# Nanobody design against cytochrome c oxidase assembly factor 5

The target is cytochrome c oxidase assembly factor 5 from Chytridiomycetes: MPSCKKLFDDLVVCLSASDCVLVEKNRVKECLDKKHDESVPKECRLLQESYFACKRSVVDPRRRFRGPLGGRPEDSNSNDDNQ

The starting binder is a nanobody (VHH): DVQLVESGGGLVQAGGSLRLSCAASGFSISDHAVYWGRQAPGKGREWVSGILTSIDEAAYASSVKGRFTISRDNAKNTLYLQMNNLKPEDTALYYCVKLSYDDDYSYNFDDITYYWGQGTQVTVSS

Predicted starting complex, target first:
């Protein structure tokens, strides 16, 4: 399984370089929220989609087997590296 | 120990060129995100250029695109920034930045550490 680390690194650099972080002084984590789309370049959002797709495939095998959200409740509160 | 040492700055007339170097030690630049930033007097920090590690492609701030070229030499563990057609607006302290995490498998958006070089001054006179 390929690591999601390269995508994470690229996403963090992209957000760190955005106006959301550099001008508005928000934390990188806050800039993940789509309310900041005016200050976060579209290429950062593409990296964001790629990163989270990668993390979904490796974080919870039950989620992979159950399709979108599944019929099983989110009873596993497995921490992935992202909120 | 992680160290980043920038060099190659100086005083240059507008239209001139400089080549900056960022010599890295304590880690391999081929395995980590390292990028160039700058800070002009009285202004906030600005990202300048980096290499996207997932696709091995250079990226640039719009203000420098077409004038600056980032490159790296993995054998020398060194990142370069070739700066052409320099303008007075490019006057700044230029520094390189390394992203770091405590653990590769537990990395997250709250666990980002930035290592900074001391920077090299670039001054462009009109």
């Amino acid at each position: 399984m390929p690591s999601c680390k390269k995508l994470f690194d690229d996403l963090v650099v992209c957000l760190s370089a955005s106006d959301c972080v550099l001008v508005e002084k928000n934390r990188v984590k806050e800039c993940l929220d789509k309310k900041h789309d005016e200050s976060v370049p579209k290429e950062c959002r593409l990296l964001q989609e790629s990163y989270f797709a990668c993390k979904r495939s490796v974080v919870d095998p039950r989620r992979r087997f159950r399709g979108p959200l599944g019929g099983r409740p989110e009873d596993s509160n497995s921490n992935d590296d992202n909120q | 120990d992680v160290q980043l040492v920038e060099s190659g700055g100086g005083l240059v007339q507008a239209g001139g060129s400089l080549r900056l170097s960022c010599a890295a030690s304590g880690f391999s630049i081929s395995d980590h995100a390292v990028y160039w930033g700058r800070q002009a007097p009285g202004k906030g920090r600005e990202w300048v250029s980096g290499i996207l590690t997932s696709i091995d492609e250079a990226a640039y701030a719009s203000s420098v695109k077409g004038r600056f070229t980032i490159s790296r030499d993995n054998a020398k563990n060194t990142l370069y920034l070739q700066m052409n057609n320099l303008k007075p607006e490019d006057t700044a302290l230029y520094y390189c930045v390394k992203l770091s995490y405590d653990d590769d498998y537990s990395y997250n958006f709250d666990d980002i550490t930035y290592y900074w070089g001391q920077g090299t001054q670039v001054t462009v006179s009109s």

Residues are numbered sequentially along each chain, with no antibody numbering scheme. The site is mostly helical, centred on the target's Lys5 to Ala17, with nearby residues such as Val28, Lys29, Leu32 and Tyr51 completing it. All structures and outcomes here are model predictions, untested by experiment. Each step edits the incumbent, the best binder so far, and is compared with it.

## The CDR3 flank and CDR2

Step 1 changes Ser106 to Thr in CDR3, where the serine has no consistent contact with the target. After this edit, the binder is predicted to hold on about as tightly as the incumbent, which stays. The threonine only grazes target Tyr51 and Lys55, while contacts around target Lys5 reshuffle. Its extra methyl group probably lies too far out to matter.

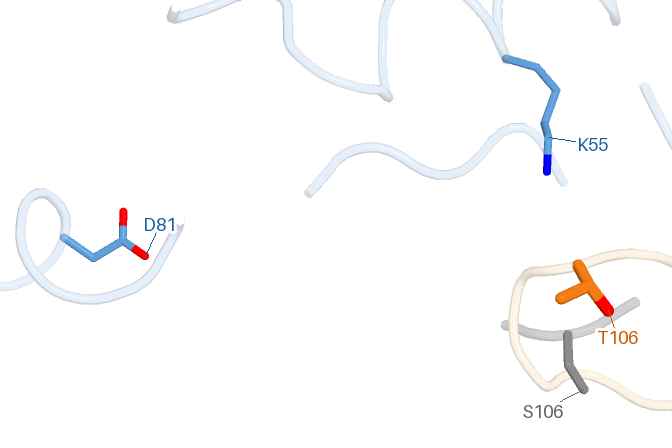
Ser106 to Thr near target Lys55 and Asp81, with the old side chain gray, the new one orange and target residues blue. Each close-up shows one of several predicted models, with close polar atoms joined by dashes; the discussion ignores those that don't recur across predictions.

Step 2 pairs Ser54 to Thr with Asn108 to Asp. Ser54, in CDR2, rests on target Lys6 and hydrogen-bonds to target Asp10 through both backbone and side chain; Asn108, in CDR3, brushes target Phe8. In terms of predicted binding, the pair is a step backward and is dropped. The variant cannot be placed reliably on the target, so contacts offer no explanation.

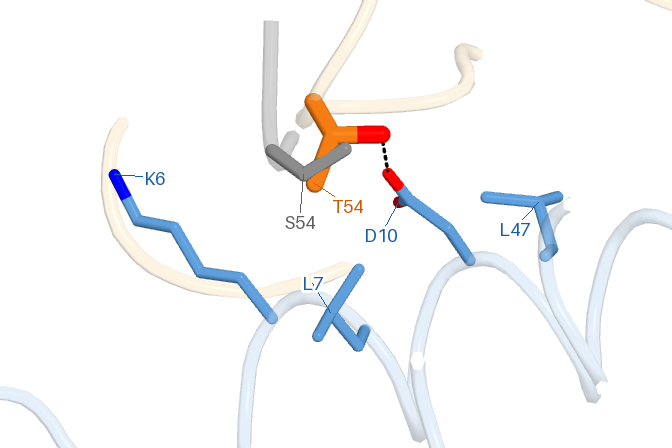
Ser54 to Thr beside target Lys6, Leu7, Asp10 and Leu47.

Step 3 makes Asn108 to Asp alone, adding a charge at that light contact with target Phe8. Predicted recognition of the target continues essentially unaltered, and the incumbent stays. The aspartate makes the same glancing contact. The previous loss therefore seems to involve Thr54 in this sequence, or the two edits in combination.

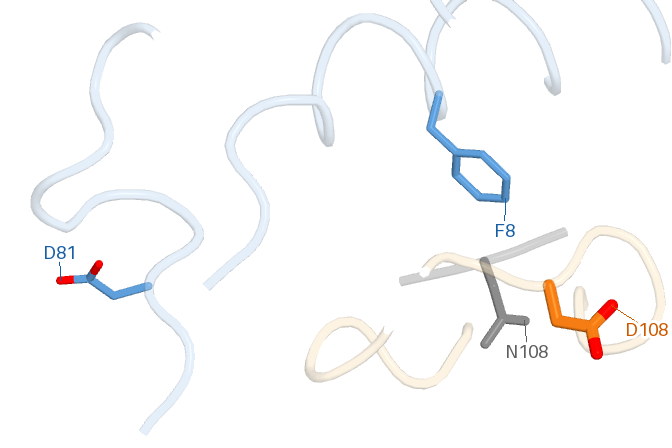
Asn108 to Asp near target Phe8 and Asp81.

## The hydrophobic face

Step 4 combines Leu52 to Gly with Phe109 to Trp. Leu52, in CDR2, lies against target Asp10. Phe109, in CDR3, nestles among target Phe8, Leu11, Val12, Val28, Lys29, Leu32, Tyr51 and Phe52. With these edits, the incumbent is expected to remain by far the better binder. No dependable binding geometry emerges. Tryptophan may crowd the pocket and glycine may loosen CDR2, but their effects cannot be separated.

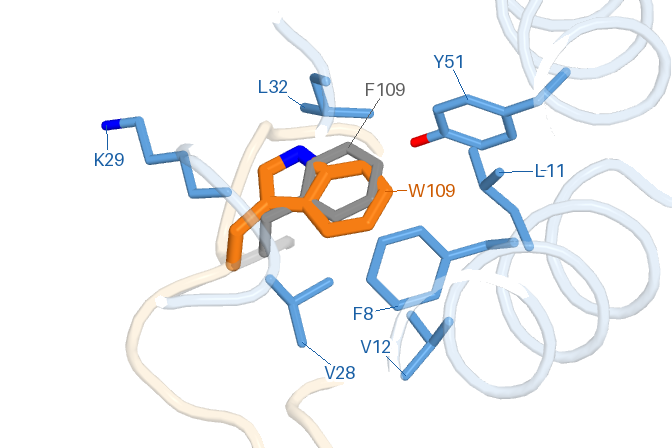
Phe109 to Trp among target Phe8, Leu11, Val12, Val28, Lys29, Leu32 and Tyr51.

Step 5 makes Tyr107 to Glu and Ile112 to Leu, both in CDR3. Tyr107 hydrogen-bonds to the backbone of target Lys5 and leans on target Lys5, Phe8 and Tyr51; Ile112 touches target Val12. Benchmarked against the incumbent, the variant ranks lower for predicted binding and is discarded. Its placement is uncertain. Losing a ring beside two target aromatics is a plausible cause, though the leucine may contribute.

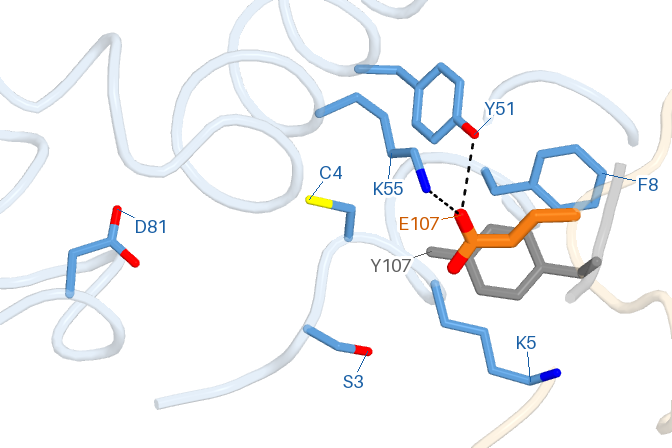
Tyr107 to Glu near target Cys4, Lys5, Phe8 and Tyr51.

## The charged end of the target helix

Step 6 changes Thr53 to Met and Asp104 to Glu. Thr53, in CDR2, hydrogen-bonds to target Asp10 and the backbone of target Lys6, while Asp104, in CDR3, lies against target Lys5. After these edits, the binder is predicted to grip more tightly, and it becomes the incumbent. Met53 gives up the threonine's side-chain bonds but lies along Lys6 and keeps the backbone bond to Asp10. Glu104 forms a salt bridge with Lys5, presumably thanks to its longer reach. Either edit could supply the gain.

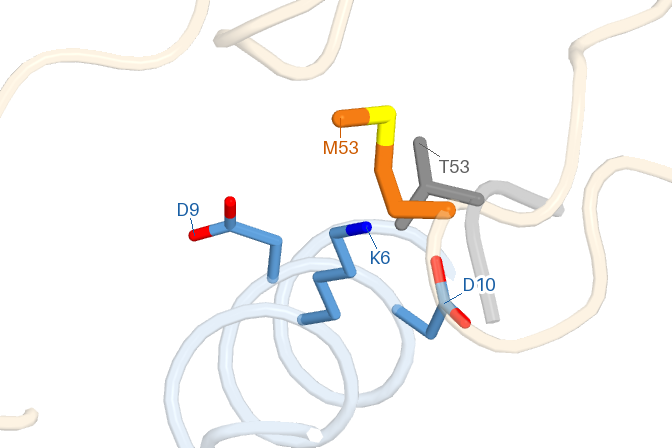
Thr53 to Met beside target Lys6, Asp9 and Asp10.

Step 7 brings Ala33 to Asp together with Met53 to Trp. Ala33, in CDR1, sits against target Asp9, and Met53 contacts target Lys6 and Asp10. For predicted binding this is a large step backward, and neither edit is kept. The complex is too uncertain to read. An aspartate facing Asp9 would be repelled, and tryptophan may be too bulky, but this pair cannot apportion the loss.

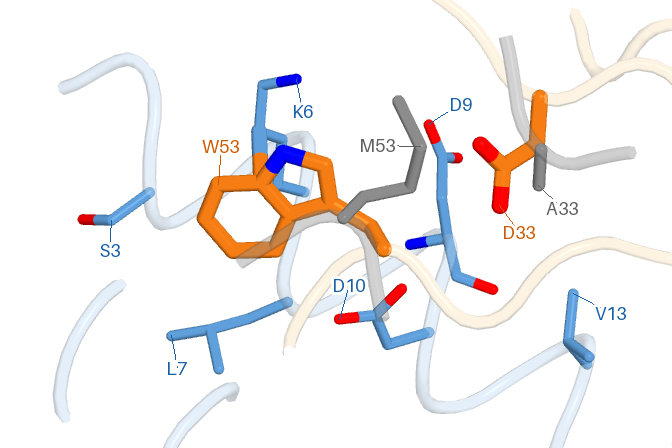
Met53 to Trp and Ala33 to Asp near target Lys6, Asp9, Asp10 and Val13.

## CDR3 aromatics and the neighbouring loops

Step 8 makes Phe109 to Asp and Tyr114 to Gln. Phe109 occupies the hydrophobic pocket, and Tyr114, late in CDR3, touches and hydrogen-bonds to target Ser16. Should both edits be made, recognition is expected to deteriorate sharply, so the incumbent stands. No trustworthy complex results. Burying a carboxylate among nonpolar side chains is usually costly, which makes Asp109 the likelier culprit, although Gln114 is not tested separately.

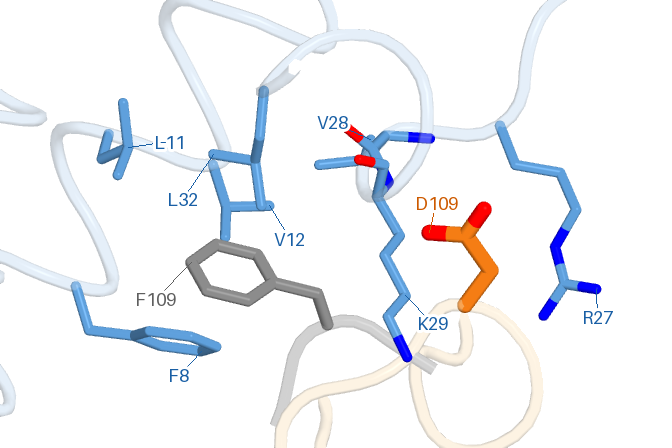
Phe109 to Asp, overlaid on the incumbent's pose, among target Phe8, Leu11, Val12, Val28 and Leu32.

Step 9 changes Tyr101 to Arg in CDR3. The tyrosine lies across target Lys5, Phe8 and Asp9, and hydrogen-bonds to Asp9. Here the incumbent is predicted to stay the better binder. Arginine still touches Phe8 and forms a salt bridge with Asp9, but it also brings a positive charge close to Lys5. That repulsion and the loss of the ring probably outweigh the new ion pair.

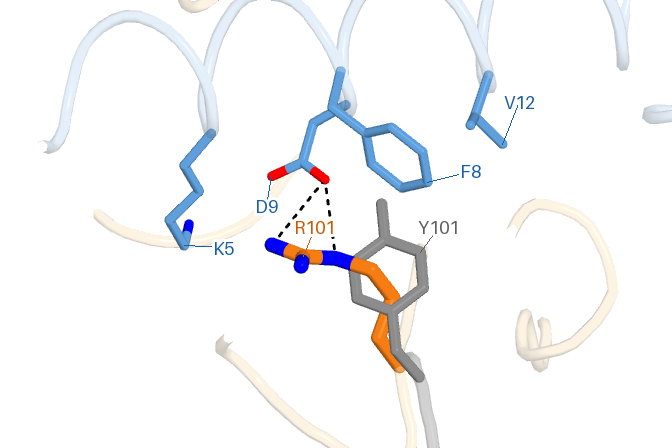
Tyr101 to Arg beside target Lys5, Phe8, Asp9 and Val12.

Step 10 tries the opposite charge, Tyr101 to Asp, at the same contact with target Lys5, Phe8 and Asp9. This variant ranks far below the incumbent in predicted binding and is dropped. Its position on the target is unresolved. Aspartate would offer Phe8 little surface and would repel Asp9. With a lysine and an aspartate both close by, either charge seems to meet its like, whereas neutral tyrosine suits both.

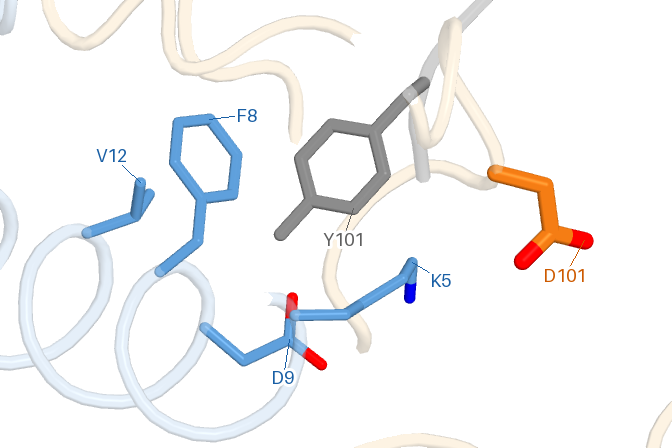
Tyr101 to Asp, overlaid on the incumbent's pose, near target Lys5, Phe8, Asp9 and Val12.

Step 11 changes Leu52 to Asn, where the leucine rests on target Asp10. Afterwards, the modelled hold on the target is about as tight as before, and the incumbent is retained. Asparagine only skims Asp10. Elsewhere, the backbone of binder Asp31 gains a hydrogen bond to target Lys5, while two CDR3 contacts lapse. In this sequence, position 52 appears to tolerate a polar residue of similar size.

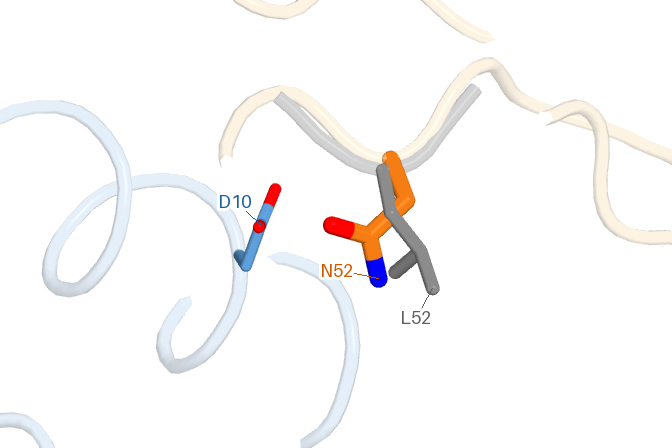
Leu52 to Asn beside target Asp10.

Step 12 makes Ala33 to Asp alone, replacing the methyl group that meets target Asp9. In terms of computed binding, the edit is a major setback and is not kept. The variant finds no convincing position, probably because a larger, acidic side chain is pressed toward target Asp9 and Asp10. This edit could account for the loss in step 7 by itself, leaving the effect of Trp53 unknown.

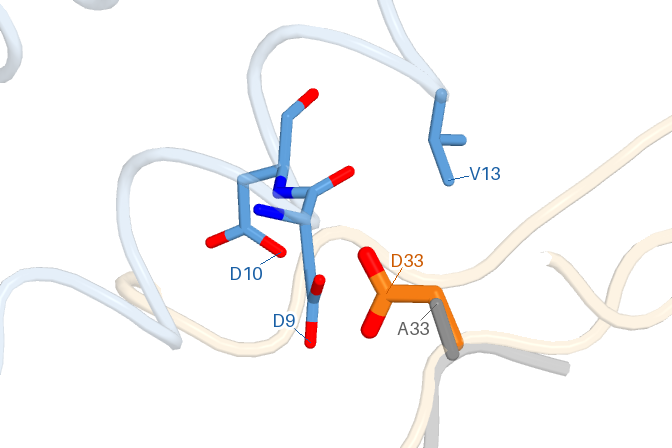
Ala33 to Asp facing target Asp9, Asp10 and Val13.

Step 13 changes Phe109 to Leu, in the pocket lined by target Phe8, Leu11, Val12, Leu32 and their neighbours. With this edit, predicted recognition deteriorates, and Phe109 stays. Leucine reaches target Phe8, Val28 and Lys29 but loses Leu11, Val12, Leu32, Tyr51 and Phe52. Being nonpolar is apparently not enough: the pocket seems to need the size and flat shape of a phenyl ring.

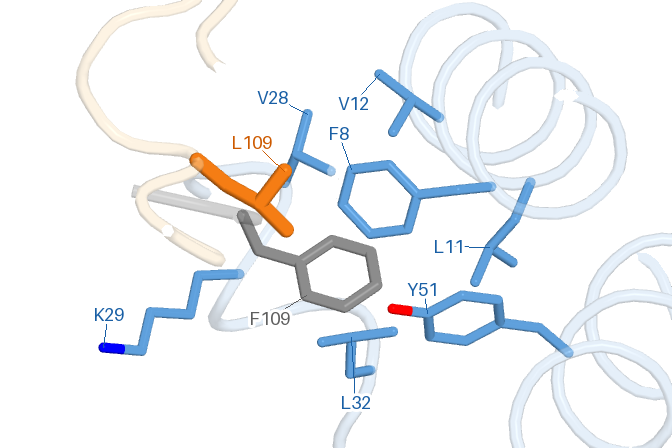
Phe109 to Leu among target Phe8, Leu11, Val12, Val28, Lys29, Leu32 and Tyr51.

## The middle of the target helix and the loops around it

Step 14 changes Tyr35 to Ile in CDR1, where the tyrosine meets target Val13. The incumbent is predicted to be outperformed, and the variant takes its place. Isoleucine keeps the Val13 contact. Binder Leu52 now also reaches target Val13 and Cys14, and binder Trp47 shifts from target Ala17 to Ser16, although Phe109 loses target Phe52. The smaller side chain may let the helix settle closer to CDR2.

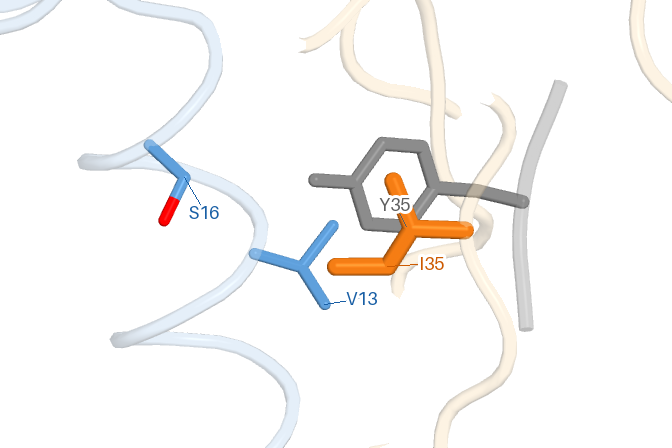
Tyr35 to Ile beside target Val13 and Ser16.

Step 15 changes Ala58 to Gly, at a CDR2 position with no sustained target contact. Against the incumbent, the variant ranks far lower for predicted binding and is discarded. Glycine makes no steady contact either, and binder Trp47 regains target Ala17, so contacts do not explain the loss. Glycine may make the strand supporting CDR2 too flexible.

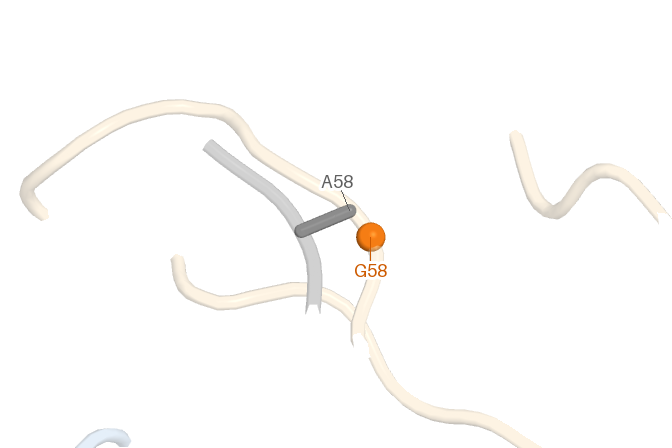
Ala58 to Gly, with no target residue close enough to be drawn.

Step 16 pairs Leu52 to Ile with Tyr101 to Phe. Leu52 now touches target Asp10, Val13, Cys14 and Leu47; Tyr101 rests on target Lys5 and Phe8 and hydrogen-bonds to Asp9. After these edits, the binder is expected to hold on more loosely, so both are dropped. Ile52 misses Val13, and Phe101 keeps only Phe8, having no hydroxyl to offer Asp9. Either loss could matter, despite some new contacts elsewhere in CDR3.

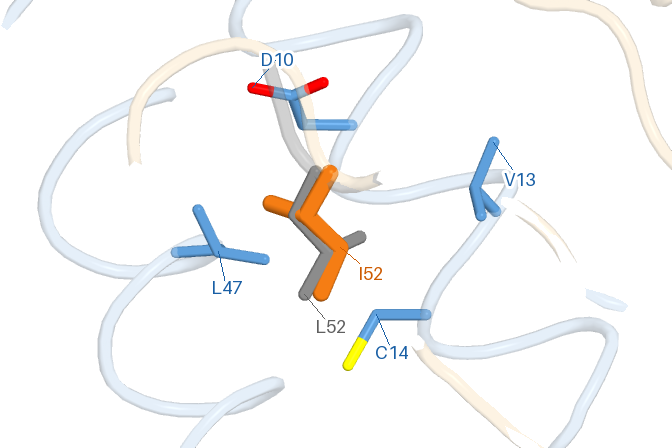
Leu52 to Ile near target Asp10, Val13, Cys14 and Leu47.

Step 17 makes Ser54 to Thr alone, where the serine's backbone and side chain both hydrogen-bond to target Asp10. For predicted binding this is an improvement, and the variant becomes the incumbent. Threonine keeps both bonds and also fits against target Lys6, Leu7 and Asp10, so its methyl group probably adds buried surface. The same edit was part of the loss in step 2, but that variant carried Asp108 and lacked Ile35, Met53 and Glu104. Its value seems to depend on the surrounding sequence.

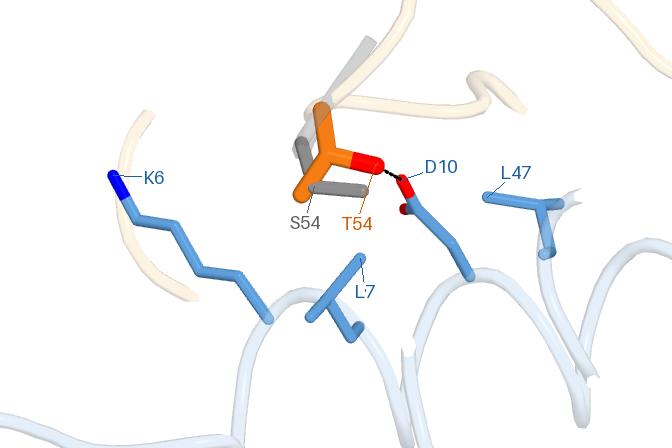
Ser54 to Thr beside target Lys6, Leu7, Asp10 and Leu47.

Step 18 combines Ile55 to Thr with Tyr107 to Asn. Ile55, in CDR2, touches target Leu47. Tyr107 lies against target Cys4, Lys5 and Phe8 and hydrogen-bonds to the Lys5 backbone. Should both edits be made, recognition is predicted to deteriorate greatly, and the incumbent stays. Thr55 merely brushes target Asp10, Asn107 only grazes target Tyr51 and Lys55, and binder Asp31 loses its salt bridge to target Lys6. Both edits remove nonpolar contact, and either may be responsible.

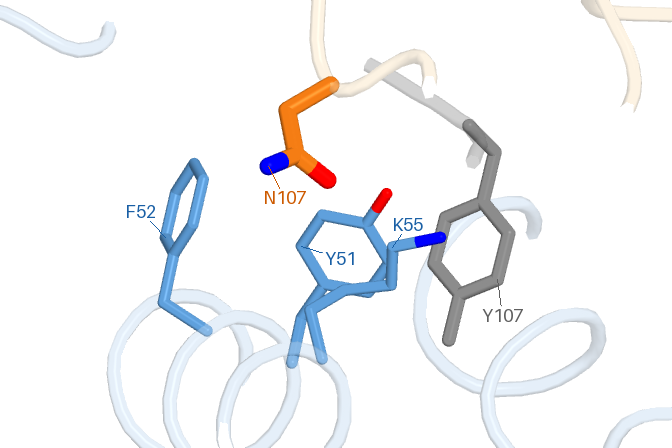
Tyr107 to Asn, with the old binder overlaid on the new pose, near target Tyr51, Phe52 and Lys55.

## The resulting interface

The best design comes from step 17 and carries Tyr35 to Ile, Thr53 to Met, Ser54 to Thr and Asp104 to Glu. It is predicted to bind far better than the starting nanobody, with a confidently modelled interface.

Its sequence is: DVQLVESGGGLVQAGGSLRLSCAASGFSISDHAVIWGRQAPGKGREWVSGILMTIDEAAYASSVKGRFTISRDNAKNTLYLQMNNLKPEDTALYYCVKLSYDDEYSYNFDDITYYWGQGTQVTVSS

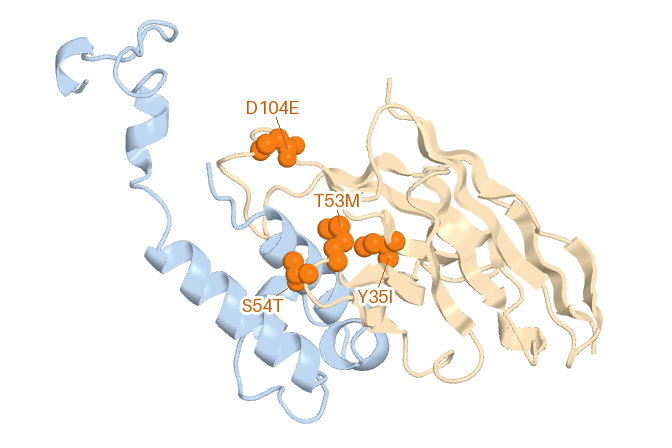
The final complex, with the target pale blue, the binder pale orange and the side chains that differ from the start as orange spheres.

## What the target wants from a binder

The predictions favor a hydrophobic core with well-matched polar contacts around it. Binder Phe109 fills the pocket formed by target Phe8, Leu11, Val12 and Leu32, and no tested replacement matches it. Tyr101 offers a ring to target Phe8 and a hydroxyl to Asp9 without adding charge. Tyr107 also looks worth keeping, though it is only changed alongside other edits.

Along the target helix, the predictions favor small, neutral Ala33 opposite Asp9, compact Ile35 against Val13 and, in the final sequence, Thr54 bonded to Asp10. Met53 along target Lys6 and Glu104 paired with target Lys5 are favored as a pair. Binder Asp31 and Asp110 add salt bridges to target Lys6 and Lys29, while the conservative edits at binder positions 106 and 108 make little difference.

The predictions argue against an acid at binder position 33, either charge at 101, a smaller side chain at 109, and glycine at 58, even though that position makes no steady contact with the target.